The starting design is a nanobody modelled against the mycobacterial lipoprotein LppP. Its CDR3 runs alongside a target strand, pairing backbone to backbone, while CDR1 and CDR2 lay side chains across the neighbouring surface.

Target sequence: MAAALATLPPDKKTGRPWNPTPEFSDYDPCADLSAVVVTVVDATRSSPDEALMFHRGQFVGTATPEAYPFTQLEAPASTDDLVVLTYRSRQSCDACEDGVLTVVGFQWQGDHVQMLDPPPEPWDSPP

Starting nanobody: QLQLVETGGGLVKPGGSLRLSCVVSGFLVNVYFMAWVRQAPGKELEWVSTILVFRGLIYYEDSVRGRFTISTDNAKNTLYLQMSSLKPEDTAVYYCARANQIDIDGHLIGTPWGQGTQVTVSS

All structures and outcomes here come from computation, not experiment. Residues are numbered sequentially along each chain, without an antibody scheme. Every mutation is in the binder, and each mutant is built on and compared with the running best, initially the starting design.

The first mutant changes Arg55 to Glu in CDR2. The arginine forms a salt bridge with target Glu74 and a hydrogen bond to Thr86, though it lies near the target's positive Arg88. This variant is predicted to lose affinity. It has no reliably modelled pose, but replacing a salt bridge with two facing negative charges is a likely cause.

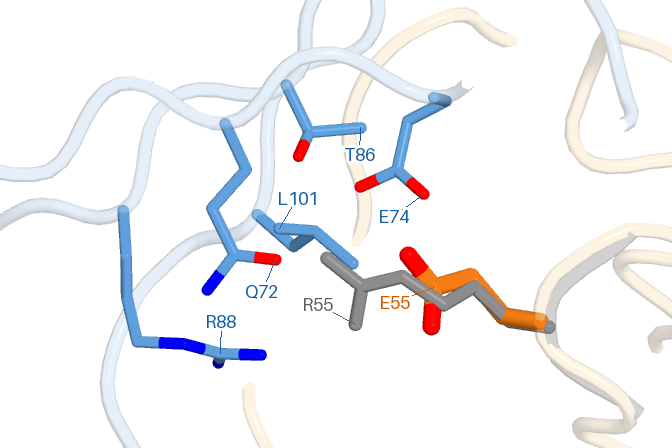
Arg55 to Glu, with the old side chain gray, the new one orange, and target residues including Glu74, Thr86 and Arg88 blue. Throughout, dashed lines are the polar contacts of just the one model drawn; the text counts only contacts that most of the models share.

Next comes Ile104 to Ser in CDR3, where the isoleucine rests against Gly99 in a target loop. Predicted binding improves over the running best, and the mutation is kept. Ser104 contacts target Asp98 and makes a backbone hydrogen bond with Gly99, while binder Ile109 gains contact with target Val100. The loop may settle more easily with serine here, although the new bond does not use its hydroxyl.

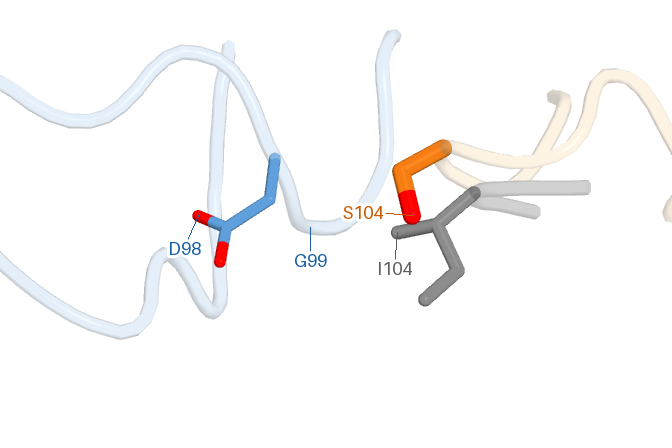
Ile104 to Ser, beside target Asp98 and Gly99.

Ile102 to His alters a CDR3 residue whose backbone pairs with target Leu101. The consequence is worse computed binding. The backbone hydrogen bond survives, so the contacts do not explain the loss. Possibly the beta-branched isoleucine better supports an extended, strand-like shape.

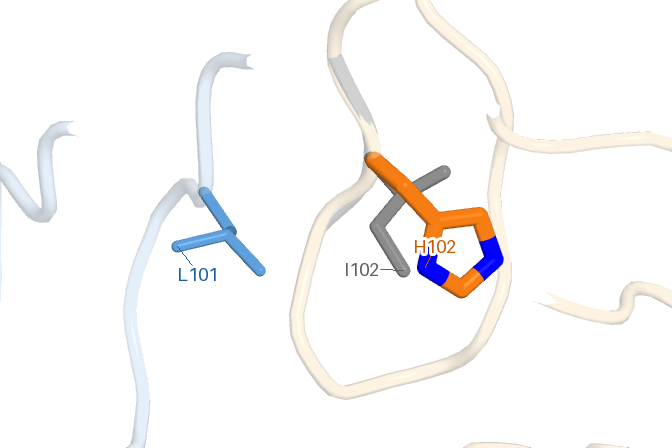
Ile102 to His, opposite target Leu101.

A double mutant takes Leu52 to Pro and Asn100 to Ser. Leu52, in CDR2, only grazes target Leu101. Asn100, in CDR3, pairs its backbone with target Val103, hydrogen-bonds through its side chain to the backbones of Val103 and Pro118, and lies against Asp117 and Pro118. Swapping in the pair is expected to leave a far weaker binder, and no dependable pose emerges. Proline could distort CDR2 and serine may be too short for the amide's bonds, but the effects cannot be separated.

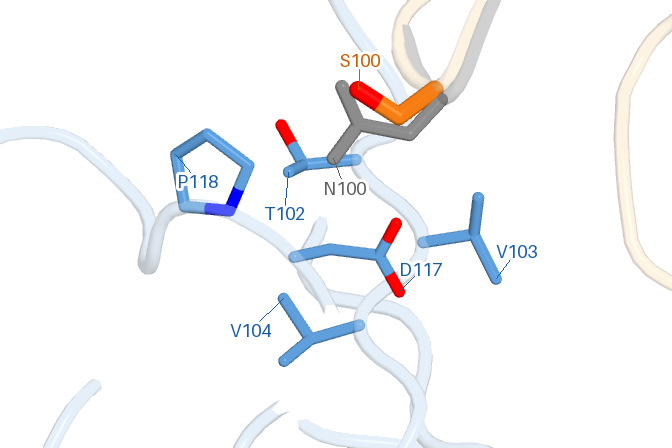
Asn100 to Ser, near target Val103, Asp117 and Pro118.

Asn100 to Met changes that same partner of target Val103 and Pro118 on its own. The variant is predicted to lose a great deal of affinity. Its placement is uncertain, but methionine lacks the amide, which suggests that hydrophobic bulk cannot replace hydrogen bonds to the target backbone here.

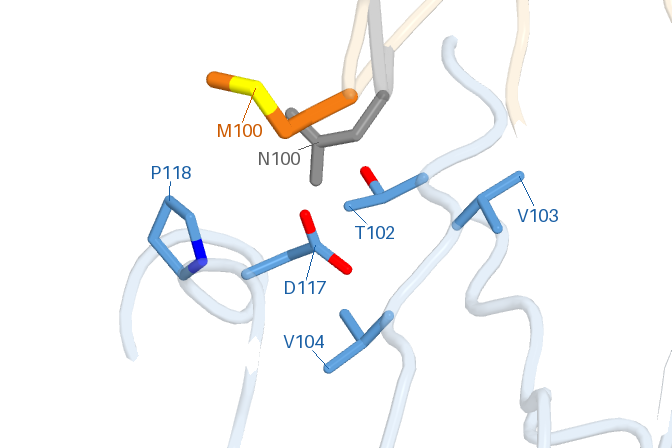
Asn100 to Met, near target Val103, Asp117 and Pro118.

In CDR1, Val31 to Ala shortens a side chain that sits against Val84 on a target strand. Modelled binding deteriorates relative to the running best. Alanine loses that contact and only brushes target Val103, probably leaving a small hydrophobic patch underfilled.

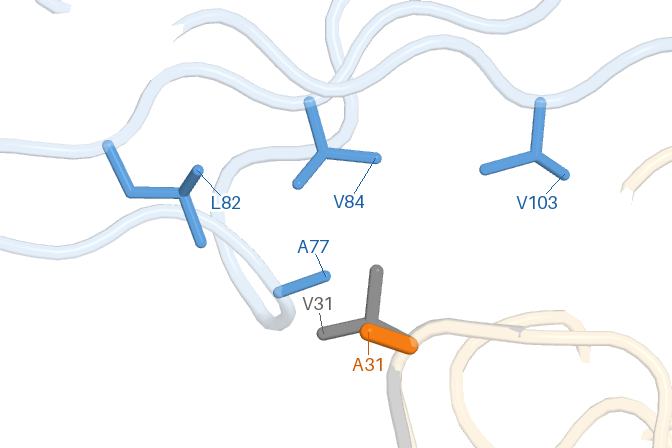
Val31 to Ala, with target Ala77, Leu82, Val84 and Val103.

Asp103 to Trp enlarges a CDR3 residue that scarcely reaches target Gly99. In this case predicted binding holds, and the running best keeps its aspartate. Tryptophan lies against target Gly99 and Val100, but the added contact apparently brings little net benefit.

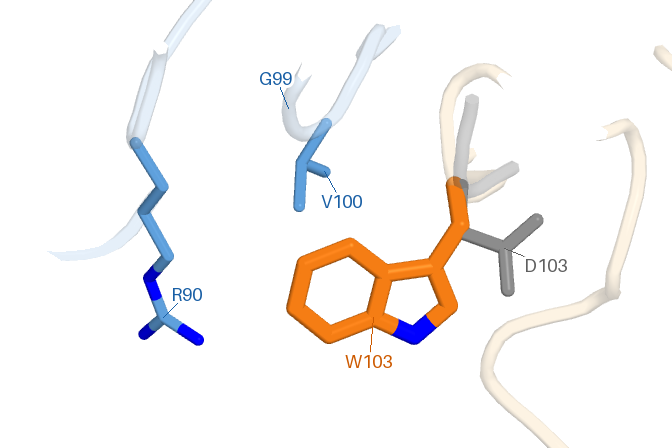
Asp103 to Trp, with target Arg90, Gly99 and Val100.

Leu57 to Glu puts a charge in CDR2, where leucine lightly touches target Leu101. The swap is expected to leave an about equally good binder and is not carried forward. Glu57 has no lasting target contact, and binder Phe54 loses its contact with target Val84. Neither lost contact seems to matter much.

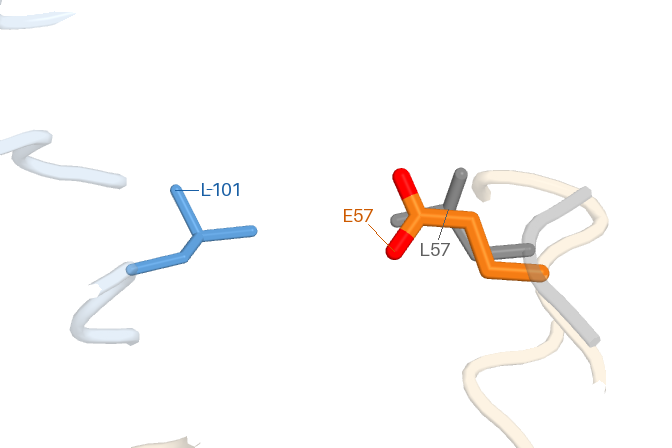
Leu57 to Glu, shown with target Leu101.

Phe33 to Tyr adds a hydroxyl to a CDR1 ring that covers target Leu101 and Val103. The variant is predicted to lose affinity. Tyrosine keeps only the Val103 contact, perhaps because accommodating a polar group shifts the ring on this hydrophobic surface.

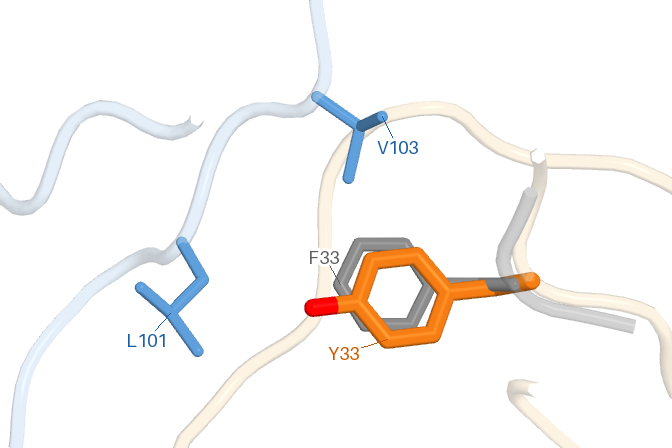
Phe33 to Tyr, facing target Leu101 and Val103.

Leu57 to Lys and Ile58 to Thr come together in CDR2. The leucine skims target Leu101, and the isoleucine has no regular partner on the target. Computed binding improves over the running best, so both are kept. Neither new residue holds a target contact; elsewhere, binder Asn100 gains packing against target Val103, while binder Phe54 loses contact with target Val84. Lysine might suit the target's net negative charge, but glutamate here carries no clear penalty, and the threonine is not tested alone. The cause remains open.

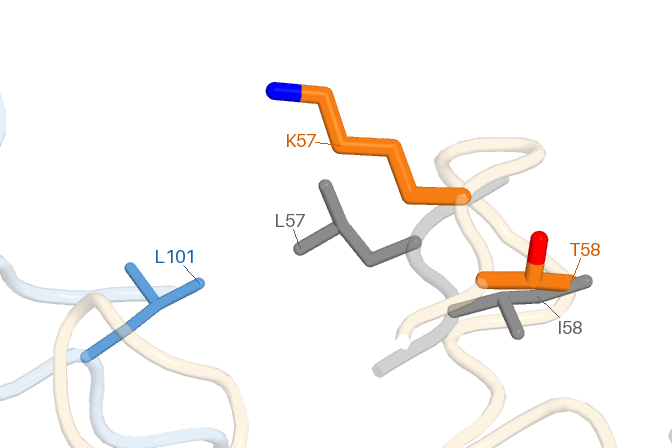
Leu57 to Lys and Ile58 to Thr, shown with target Leu101.

Leu52 to Arg puts a long, charged side chain where leucine just reaches target Leu101. The result is worse predicted binding. Arg52 forms a salt bridge with target Glu74, but binder Tyr32, Phe54 and Arg55 lose packing against target Val103, Thr86 and Glu74, respectively. The new bridge probably does not repay the disturbance around it.

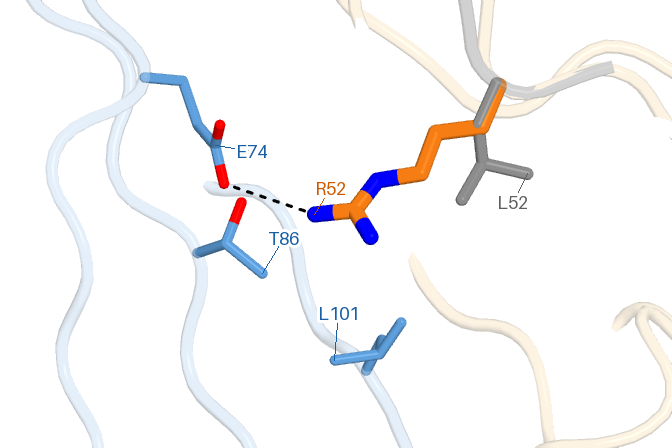
Leu52 to Arg, with target Glu74, Thr86 and Leu101.

Another mutant combines Asn30 to Trp in CDR1 with Ile109 to Val in CDR3. Asn30 brushes Pro76 and Ala77 in a target helix, and Ile109 leans on target Val100. Swapping in both leaves modelled affinity about the same, and neither is kept. Trp30 settles against Ala77, while Val109 loses the Val100 contact. A gain and a loss may cancel, or both may be unimportant.

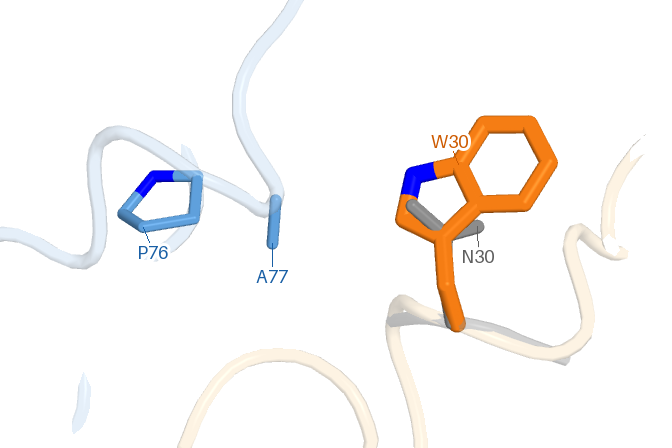
Asn30 to Trp, beside target Pro76 and Ala77.

Leu52 to Ile moves the branch point of the side chain that grazes target Leu101. This variant is predicted to gain affinity and becomes the running best. Ile52 has no persistent target contact, but binder Ile102 now packs against Leu101. The benefit seems indirect: a compact, beta-branched residue may support its neighbours where a long arginine disturbs them.

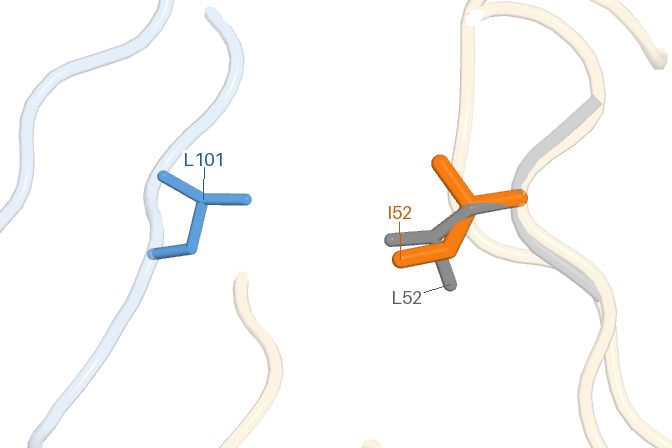
Leu52 to Ile, shown with target Leu101.

Val31 to Ala returns, paired with Ser104 to Leu. The valine touches target Val84, and the serine contacts target Asp98 and pairs its backbone with Gly99. Predicted binding falls below the running best. Leu104 keeps both of serine's contacts, so they do not require serine. Ala31 only skims target Ala77, Val84 and Val103, and binder Ile102 loses its packing on target Leu101. Since alanine is unfavourable alone, it may account for the loss, leaving leucine's share unknown.

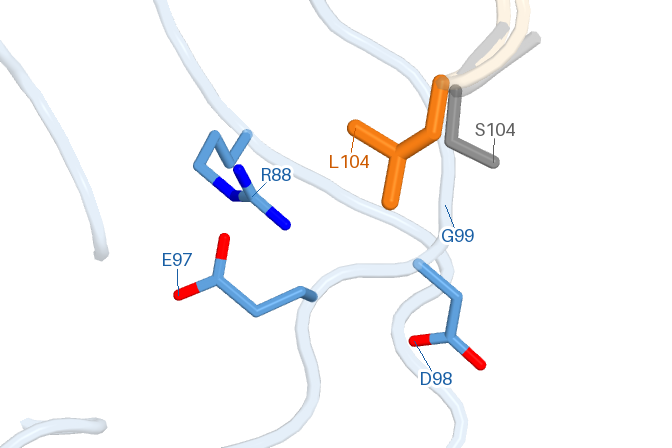
Ser104 to Leu, with target Arg88, Glu97, Asp98 and Gly99.

Arg55 to Ile and Asn100 to Phe make two polar positions hydrophobic. The arginine bonds to target Glu74 and Thr86, and the asparagine to the target backbone at Val103 and Pro118. For this pair, computed binding worsens greatly. Ile55 hardly reaches target Glu74 and Leu101. Phe100 keeps the backbone pairing with Val103 and rests on Pro118, while binder Ile102 loses packing on Leu101. Losing the polar bonds of both side chains is the likely cause, in unknown proportions.

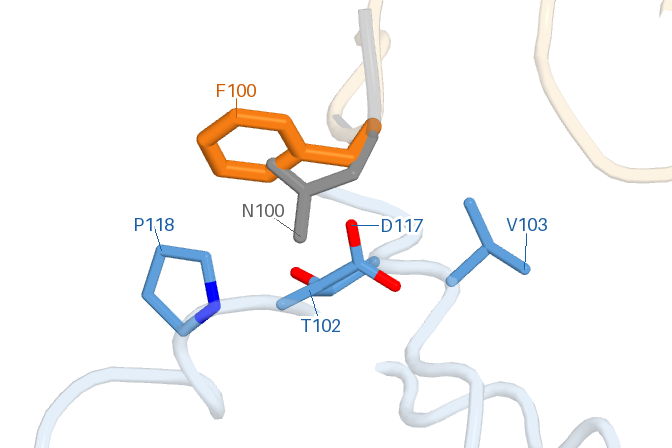
Asn100 to Phe, near target Val103, Asp117 and Pro118.

The best design overall carries Leu52 to Ile, Leu57 to Lys, Ile58 to Thr and Ile104 to Ser. It is predicted to bind far better than the start, and its interface is modelled with confidence.

Final nanobody: QLQLVETGGGLVKPGGSLRLSCVVSGFLVNVYFMAWVRQAPGKELEWVSTIIVFRGKTYYEDSVRGRFTISTDNAKNTLYLQMSSLKPEDTAVYYCARANQIDSDGHLIGTPWGQGTQVTVSS

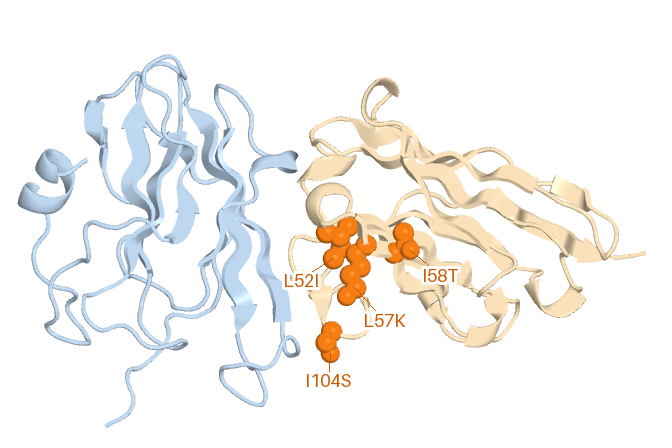
The final complex, with the target pale blue, the binder pale orange and the side chains that differ from the start as orange spheres.

Against LppP, the predictions favour a CDR3 whose backbone at positions 100, 102 and 104 pairs with target Val103, Leu101 and Gly99. They prefer asparagine at 100 for its extra hydrogen bonds, isoleucine at 102, and serine over isoleucine at 104. Binder Val31 and Phe33 supply hydrophobic cover for target Val84, Leu101 and Val103, and binder Arg55 supplies a positive charge for target Glu74. Binder Tyr32 and Arg98 at target Asp117, Gln101 at target Thr102, and Phe54 at target Thr86 and Val103 also carry the interface, though no mutant tests them. Behind the contacts, isoleucine is favoured at 52, as is the pair Lys57 and Thr58.

The predictions argue against removing the amide at 100, reversing the charge at 55, shrinking 31, adding a hydroxyl at 33, or placing histidine at 102 or arginine at 52. Tryptophan at the rim, at 30 or 103, adds contact without an evident gain in predicted binding.